Mutating a nanobody against bacterial 5-hydroxyisourate hydrolase

Target, 5-hydroxyisourate hydrolase: MATLTSHTLNGTDGTHAGEIPVTLTNLTTSTVTFTAQMDEGGRLSENIDAKDIDPDAMYELVFDTAGYWAARNMPAAVTQIALRFAMTDPEGAYHMPVILNPNSYSMWTSR

Starting nanobody, numbered sequentially along the chain: QVQLVESGGGLVQAGGSLRLSCAASGYTDSIDLVGWFRQAPGKEREGVAAMMVEDGSTLYADSVKGRFTISRDKGKNTVYLQMDSLKPEDTATYYCAAVDLSDYEKDEFHWGQGTQVTVSS

The two are predicted to dock like this:
């Protein structure tokens, strides 16, 4: 079983960025693996059965950030963030943290 | 956990320079990003500069770009903010911040106590 985790943080004020819609898609098959929403603390934790992971596929995790900035009356040029990656270990742990700003973001995988 | 102590604030004339330091102690191996925020009286805290620990890449707020420089002494666990061409609008309490993103349950900002910077016209 793979675990996919994420944390969205607001880089403008140093708080958690909660309630952002997210979608994981298998781009190779054009199928949605899951849809979710970041919780109030800006955290995501999803377990994916190893048999449902194609280790050769490209996956895309999309954060729909436009609503988050609109609710704060902050104009933003970055309204969606799409991260493309492989899950080559169907039993792996994948952590995809993002620090959000209205016109930029920072992301890296841990380890 | 991680503890952060800022120093180097003070009073300076417009056009002057200051260098802020942030000494990190405790368990620092999991820190992914270090940076500086500031808060002026009656305003919300705002990000100023950040550096990714792994590759040294940097990000600056537009209001300080070209005037401020973040740097790091890895051997001393110390982060610096060099502030040049200071303006009265830069007057604020400056906070060092560190972000741990290595463990999803422990992802959070760690804050120092703040150091006051006052820029007189």

All structures and binding effects described here are predicted by computation, and none has been measured.

Round 1 makes Leu33→Tyr in the binder's CDR1, where the leucine only grazes target Ile99. Against the target, the Tyr33 form is predicted to perform far better than the starting sequence. The tyrosine packs against target Ile99 and Ser106, and binder Asp107 gains a backbone hydrogen bond to target His7 and a salt bridge with target Arg43. The longer, flat side chain probably fills space that leucine leaves open and helps the rest of the binder settle. This variant becomes the parent sequence, the best design so far, on which further mutations are made.

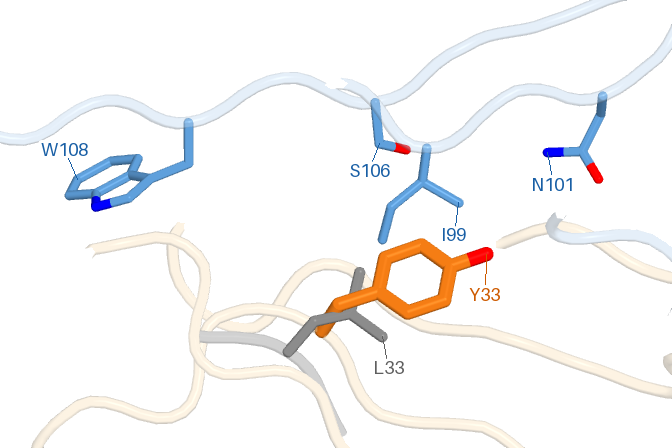
Leu33→Tyr beside target Ile99, Asn101, Ser106 and Trp108, with the old side chain in gray, the new one in orange and target residues in blue. Dashes in these pictures mark polar contacts in a single prediction; the text follows the consensus of the predictions, so the two can differ.

Round 2 is Glu108→Lys in CDR3, where the glutamate forms a salt bridge with target Arg43. Applied to the parent sequence, the mutation is predicted to disfavor binding strongly, and it is dropped. The variant has no reliable docking position, so its contacts cannot be read. The likely cause is the charge reversal, which replaces an attraction to the arginine with a repulsion.

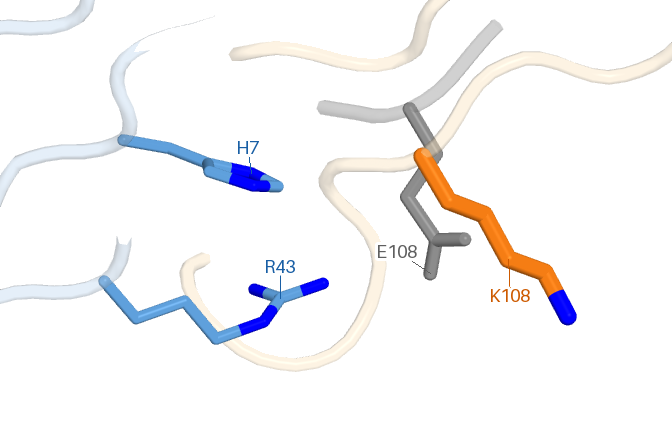
Glu108→Lys with target His7 and Arg43.

Round 3 combines Met52→Gln/Phe109→Leu. Met52, in CDR2, rests against target Ser106, and Phe109, in CDR3, lies on target Leu9 and Gly14. The computed binding call for the pair is a large loss, and the parent sequence stays. No convincing complex emerges. Glutamine is more polar than methionine, and leucine lacks the flat face that can lie close over a glycine, so either mutation could be responsible.

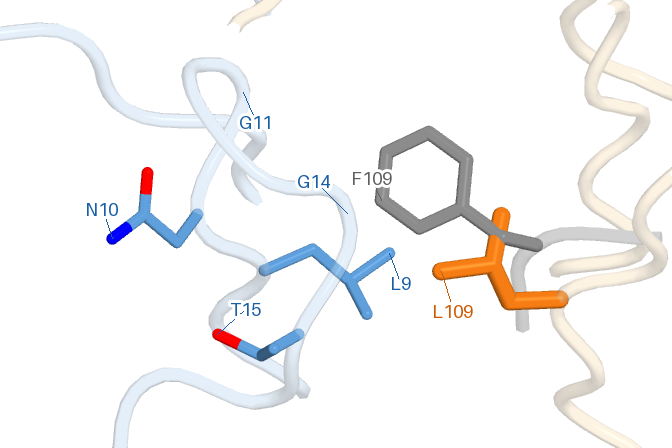
Phe109→Leu with target Leu9, Asn10, Gly11, Gly14 and Thr15.

Round 4 tries Glu54→Phe/Asp107→Arg/Phe109→Ile. Glu54, in CDR2, packs against target Trp108. Asp107, in CDR3, hydrogen-bonds to target His7 and His95 and pairs with Arg43, while Phe109 covers target Leu9 and Gly14. After these mutations, the predicted affinity is much lower, and none is kept. The binder's placement becomes uncertain. A long, positive arginine seems a poor fit for a site beside target Arg43, but the lost ring at 109 and the added bulk at 54 may also contribute.

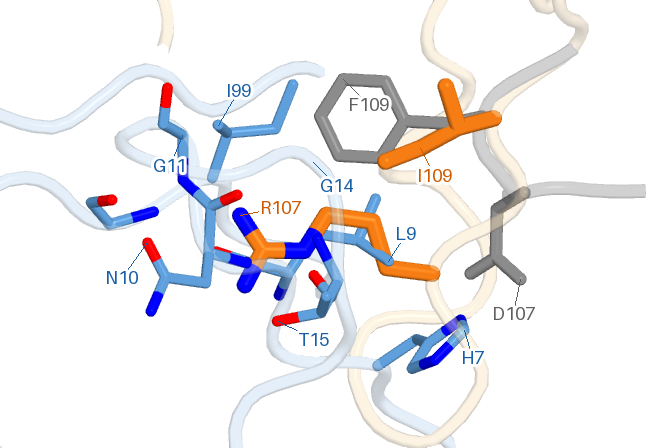
Asp107→Arg/Phe109→Ile overlaid on the parent's pose, near target His7, Leu9, Gly14 and Ile99.

Round 5 pairs Tyr33→Arg/Glu108→Val, at the binder residues that pack on target Ile99 and Ser106 and form a salt bridge with target Arg43, respectively. The variant is expected to bind the target far worse and is set aside. It cannot be placed on the target with confidence. It puts a charge next to a hydrophobic isoleucine and removes one of the arginine's acidic partners, and both are plausible costs.

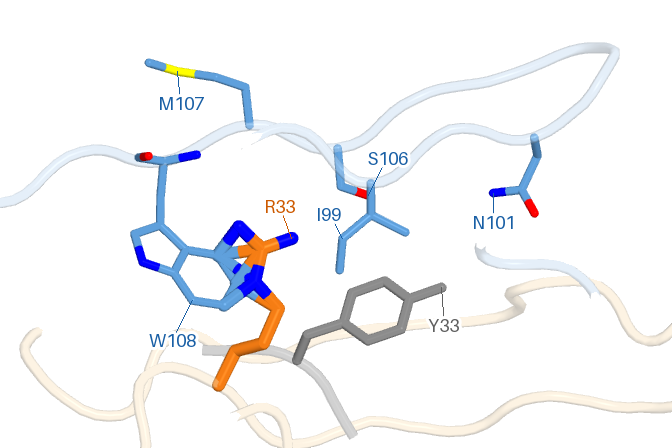
Tyr33→Arg with target Ile99, Asn101, Ser106, Met107 and Trp108.

Round 6 makes Tyr33→Thr alone, again replacing the ring that lies against target Ile99 and Ser106. In the prediction, the Thr33 form performs far worse than the parent sequence, so tyrosine stays. There is no dependable model of the complex. Threonine retains a hydroxyl but is probably too short to span this patch. Taken with the leucine and arginine variants, this suggests that the position needs both reach and a broad, uncharged surface.

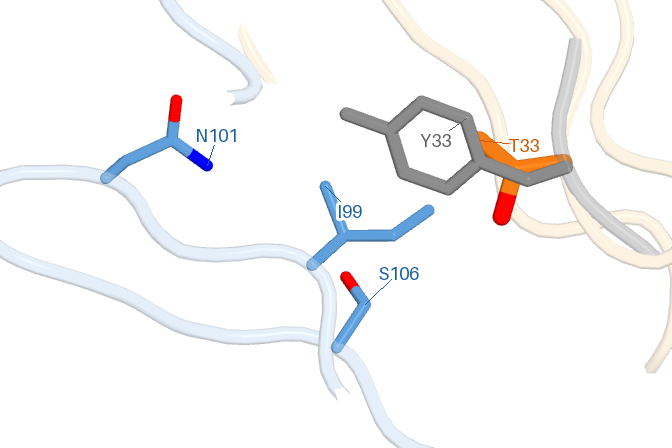
Tyr33→Thr overlaid on the parent's pose, with target Ile99, Asn101 and Ser106.

Round 7 introduces Ser102→Ile/Asp103→Pro in CDR3. The serine lightly brushes target His95, Trp108 and Ser110, and the aspartate just reaches His95. Applied to the parent sequence, the pair is computed to disfavor binding heavily and is discarded. No well-defined binding mode is found, and the faint original contacts do not explain so large an effect. Proline restricts the backbone and isoleucine adds branched bulk, so the loop's shape may be what suffers.

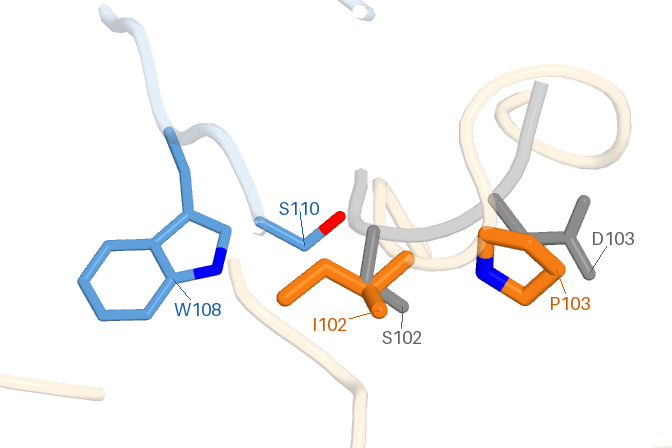
Ser102→Ile/Asp103→Pro overlaid on the parent's pose, with target Trp108 and Ser110.

Round 8 is Asp107→Thr/Phe109→Gly. The aspartate makes polar contacts with target His7, His95 and Arg43, and the phenylalanine packs on target Leu9 and Gly14. The predicted binding call is a large loss, leaving the parent sequence unchanged. The variant does not dock convincingly. Glycine removes the packing side chain altogether, and threonine may be unable to reach the histidines as aspartate does. Every variant lacking a ring at 109 has fared badly, although each also carries another mutation.

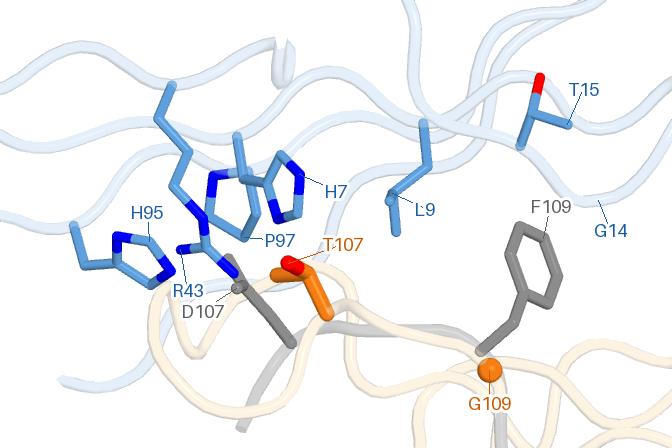
Asp107→Thr/Phe109→Gly overlaid on the parent's pose, with target His7, Leu9, Gly14, Arg43 and His95.

Round 9 tests Val99→Leu in CDR3, where the valine makes only glancing contact with target Leu9 and Ile99. After the mutation, the modelled affinity is lower, and valine is retained. The leucine does pack against both target residues, and binder Tyr104 gains contact with target Leu44. However, binder Tyr33 and Met52 lose target Ser106, and binder Leu101 loses target Ile99. The larger side chain appears to wedge its neighbors away from the surface, so a local gain costs packing elsewhere.

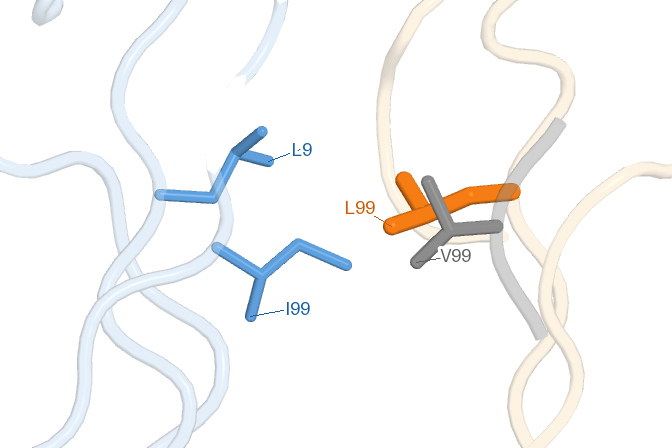
Val99→Leu with target Leu9 and Ile99.

Round 10 combines Leu59→Phe/Tyr104→Gly. Leu59, in CDR2, skims target Asn101 and Ser104. Tyr104, in CDR3, packs against target Thr5, Arg43 and His95, and its backbone hydrogen-bonds to Arg43. The variant is predicted to bind far worse and is not carried forward. Its position on the target is unresolved. Losing the tyrosine's broad contact across these strand residues, while making the loop more flexible, is the likelier cause, though the effect of Phe59 cannot be separated.

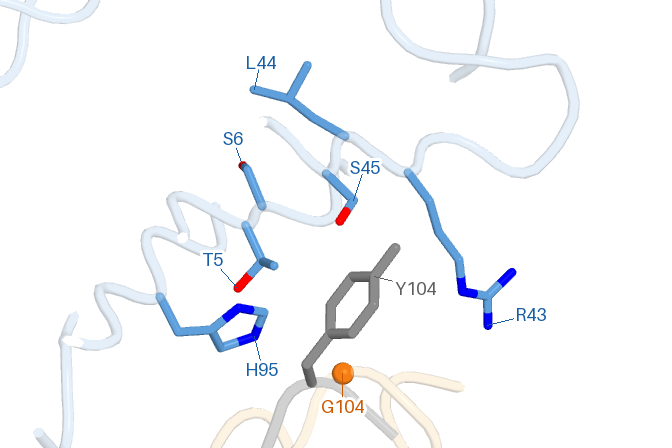
Tyr104→Gly with target Thr5, Ser6, Arg43, Leu44, Ser45 and His95.

Round 11 makes Ser102→Asp, at the serine that sits loosely near target His95, Trp108 and Ser110. Against the target, the Asp102 form is computed to perform on a par with the parent sequence, which stays as it is. The aspartate forms a hydrogen bond to target Trp108. A carboxylate must shed water to make such a bond, which may cancel the benefit.

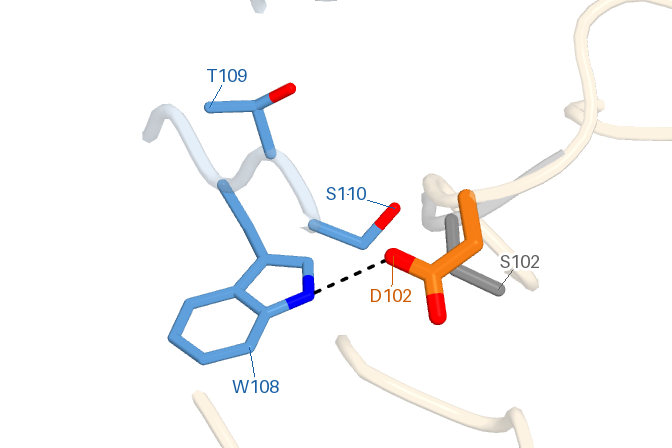
Ser102→Asp with target Trp108, Thr109 and Ser110.

Round 12 tries Asp32→Ile/Ser102→Gly/Asp103→Asn. Asp32, in CDR1, packs on and hydrogen-bonds to target Trp108. Ser102 has slight contact with target His95, Trp108 and Ser110, and Asp103 with His95. Applied to the parent sequence, the set is predicted to be about binding-neutral and is not adopted. Ile32 keeps the packing without the hydrogen bond, the Gly102 backbone bonds to target Ser110, and Asn103 remains marginal. Small gains and losses may offset one another, and neither aspartate appears indispensable.

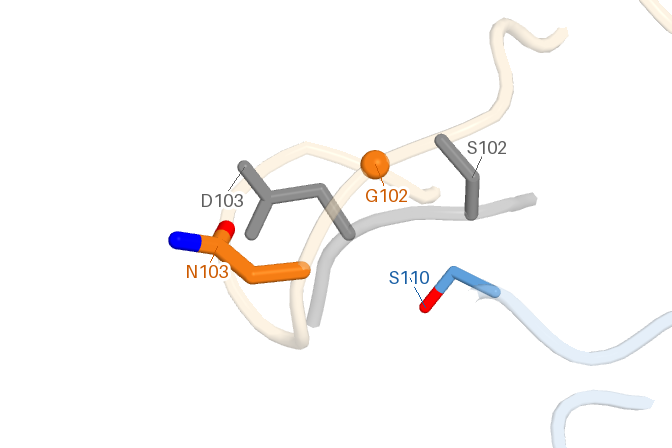
Ser102→Gly/Asp103→Asn with target Ser110.

Round 13 brings together Ser102→Asp/Asp107→Asn/Phe109→Tyr. In the parent sequence, Ser102 grazes target His95, Trp108 and Ser110, Asp107 bonds to target His7, His95 and Arg43, and Phe109 lies on target Leu9 and Gly14. The computed binding call is a gain, and all three mutations enter the parent sequence. Asp102 now packs against target Trp108 and Ser110 and hydrogen-bonds to Thr109 and Ser110, including the latter's backbone. Asn107 keeps the packing and backbone bond with target His7 but gives up the salt bridge. Tyr109 preserves the ring's packing and adds a hydrogen bond to the backbone of target Asn10, which its hydroxyl could supply. Since Asp102 alone is neutral, the gain presumably depends on the other mutations or on the combination.

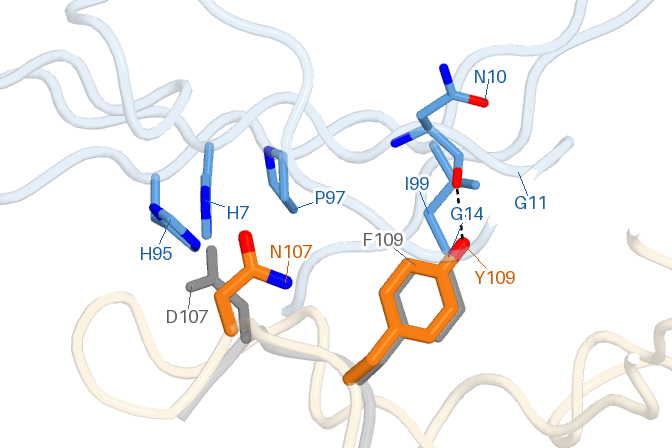
Asp107→Asn/Phe109→Tyr with target His7, Asn10, Gly14, His95 and Pro97.

Round 14 is Lys106→Asn in CDR3, where the lysine has no consistent contact with the target. After the mutation, the expected affinity is lower, so lysine stays. The asparagine makes no consistent contact either, and neighboring binder Asn107 even gains a hydrogen bond to target His7. The contacts do not explain the loss, which might arise from a change in the loop's preferred shape or overall charge.

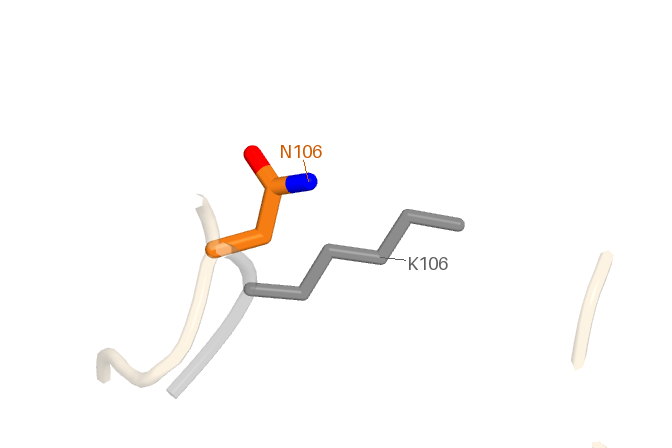
Lys106→Asn, with no target residue close enough to be drawn.

Round 15 makes Glu105→Met in CDR3, at a glutamate that only just reaches target Arg43. The variant is predicted to bind the target about as well, and the parent sequence is kept. Methionine has the same slight contact with the arginine. Unlike binder Glu108, this glutamate forms no salt bridge there, which probably explains why its charge can be spared.

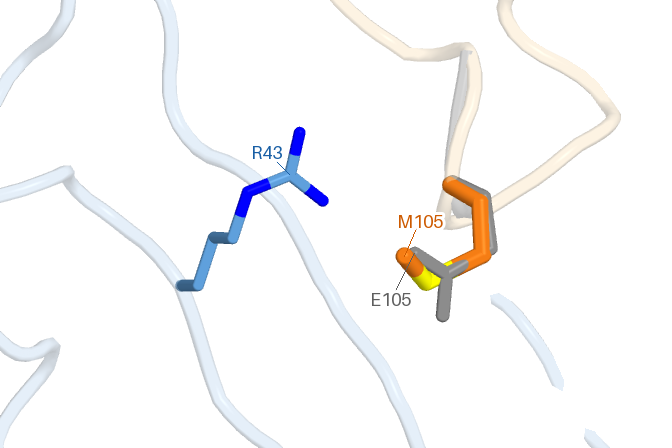
Glu105→Met with target Arg43.

Round 16 pairs Asp32→Ser/Leu101→Met. Asp32 packs against target Trp108, while Leu101, in CDR3, packs on target Pro97 and Ile99 and makes a backbone hydrogen bond to His95. The doubly mutated form is modelled to perform far better than the parent sequence and replaces it. Ser32 still rests on the tryptophan. Met101 keeps the leucine's contacts and extends to target Val98 and Met107. A longer, unbranched side chain seems well suited to following this hydrophobic surface, but removing the charge at 32 may help too, and neither mutation is tested alone.

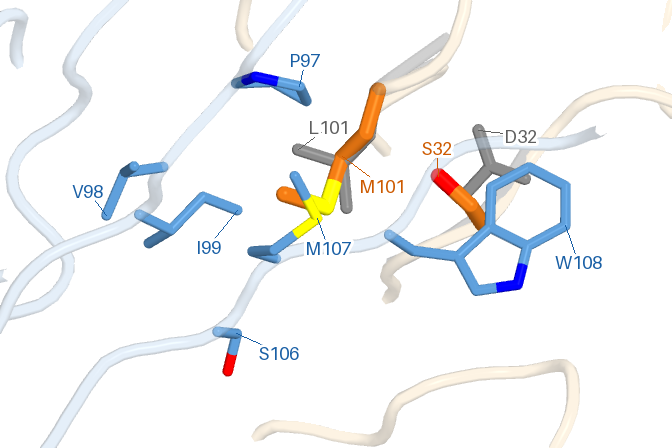
Leu101→Met/Asp32→Ser with target Pro97, Val98, Ile99, Met107 and Trp108.

Round 17 tests Glu54→Met/Val99→Asn. Glu54 lies against target Trp108, and Val99 now packs on target Leu9. Applied to the parent sequence, the pair is predicted to disfavor binding strongly and is left out. Met54 maintains the tryptophan contact, whereas Asn99 only skims Leu9. The weakened packing and a polar amide in hydrophobic surroundings point to position 99, although Met54 could share the cost.

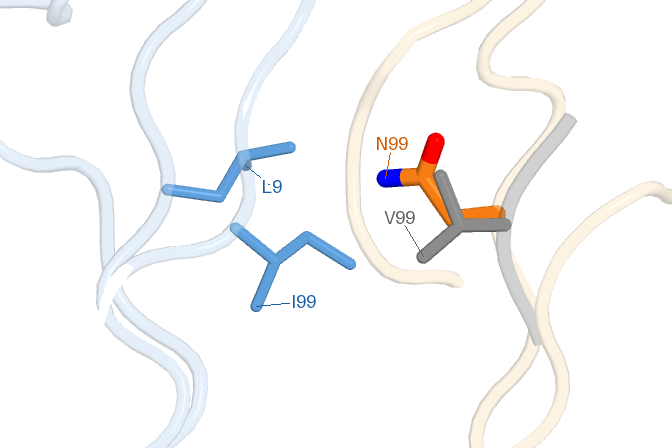
Val99→Asn with target Leu9 and Ile99.

Round 18 combines Tyr104→Asp/Glu105→Tyr. Tyr104 packs on target Thr5, Ser6, Arg43 and His95 and makes a backbone hydrogen bond to Arg43, which Glu105 only brushes. The modelled binding call is a large loss, and the parent sequence stands. Asp104 holds no lasting contact despite the nearby arginine, and Tyr105 stays peripheral. Binder Met101 trades target Met107 for Trp108, binder Asp102 loses its hydrogen bond to target Thr109, and framework Arg45 loses its bond to the backbone of target Gly14. The ring at 104 probably steadies the wider interface, and a ring one position along does not appear to replace it.

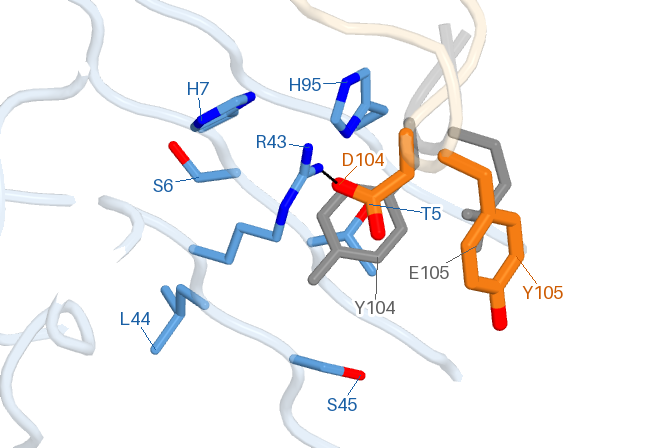
Tyr104→Asp/Glu105→Tyr with target Thr5, Ser6, His7, Arg43 and His95.

The best design overall comes from round 16 and carries Asp32→Ser/Leu33→Tyr/Leu101→Met/Ser102→Asp/Asp107→Asn/Phe109→Tyr. It is predicted to bind far better than the starting nanobody, with a confidently modelled interface.

Its sequence is: QVQLVESGGGLVQAGGSLRLSCAASGYTDSISYVGWFRQAPGKEREGVAAMMVEDGSTLYADSVKGRFTISRDKGKNTVYLQMDSLKPEDTATYYCAAVDMDDYEKNEYHWGQGTQVTVSS

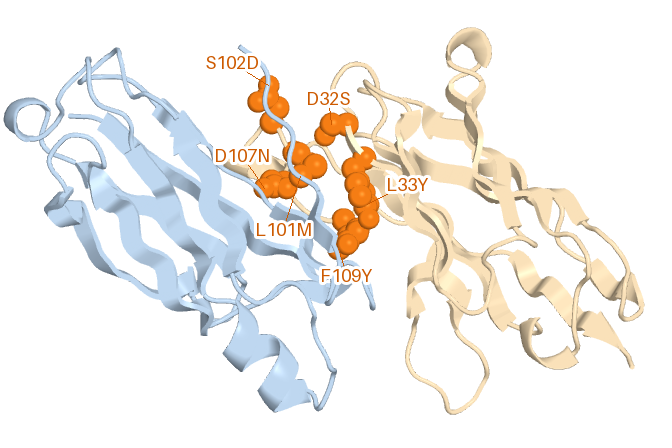
The whole final complex, with the target in pale blue, the binder in pale orange and side chains that differ from the start as orange spheres.

On this target, the predictions favor a binder that lays aromatic and hydrophobic side chains across the strands. They favor tyrosine at binder position 33 against target Ile99 and Ser106, tyrosine at 104 across Thr5, Ser6, Arg43 and His95, and a ring at 109 over Leu9 and Gly14, with tyrosine also able to bond to Asn10. Flexible methionine at 101 suits the patch of target Pro97, Val98, Ile99 and Met107, while position 99 does best with compact valine beside target Leu9. The supporting framework contacts are untested by mutation: binder Phe37, Arg45, Gly47 and Trp111 hold the target's Thr12 to Gly14 stretch.

Around this packing, the predictions favor an acid at binder position 108 for target Arg43, and asparagine or aspartate at 107 for target His7 and His95. Aspartate at 102 fits the target loop from Trp108 to Ser110, though it brings no gain alone. Binder Ser32, Met52 and Glu54 flank target Trp108, and positions 32 and 105 appear to tolerate some variety. The predictions argue against positive charge facing target Arg43, removing the rings at binder positions 33, 104 and 109, a larger or polar residue at 99, and isoleucine with proline at 102 and 103, although much of this evidence comes from combined mutations. They also favor keeping binder Lys106, even though it makes no steady contact with the target.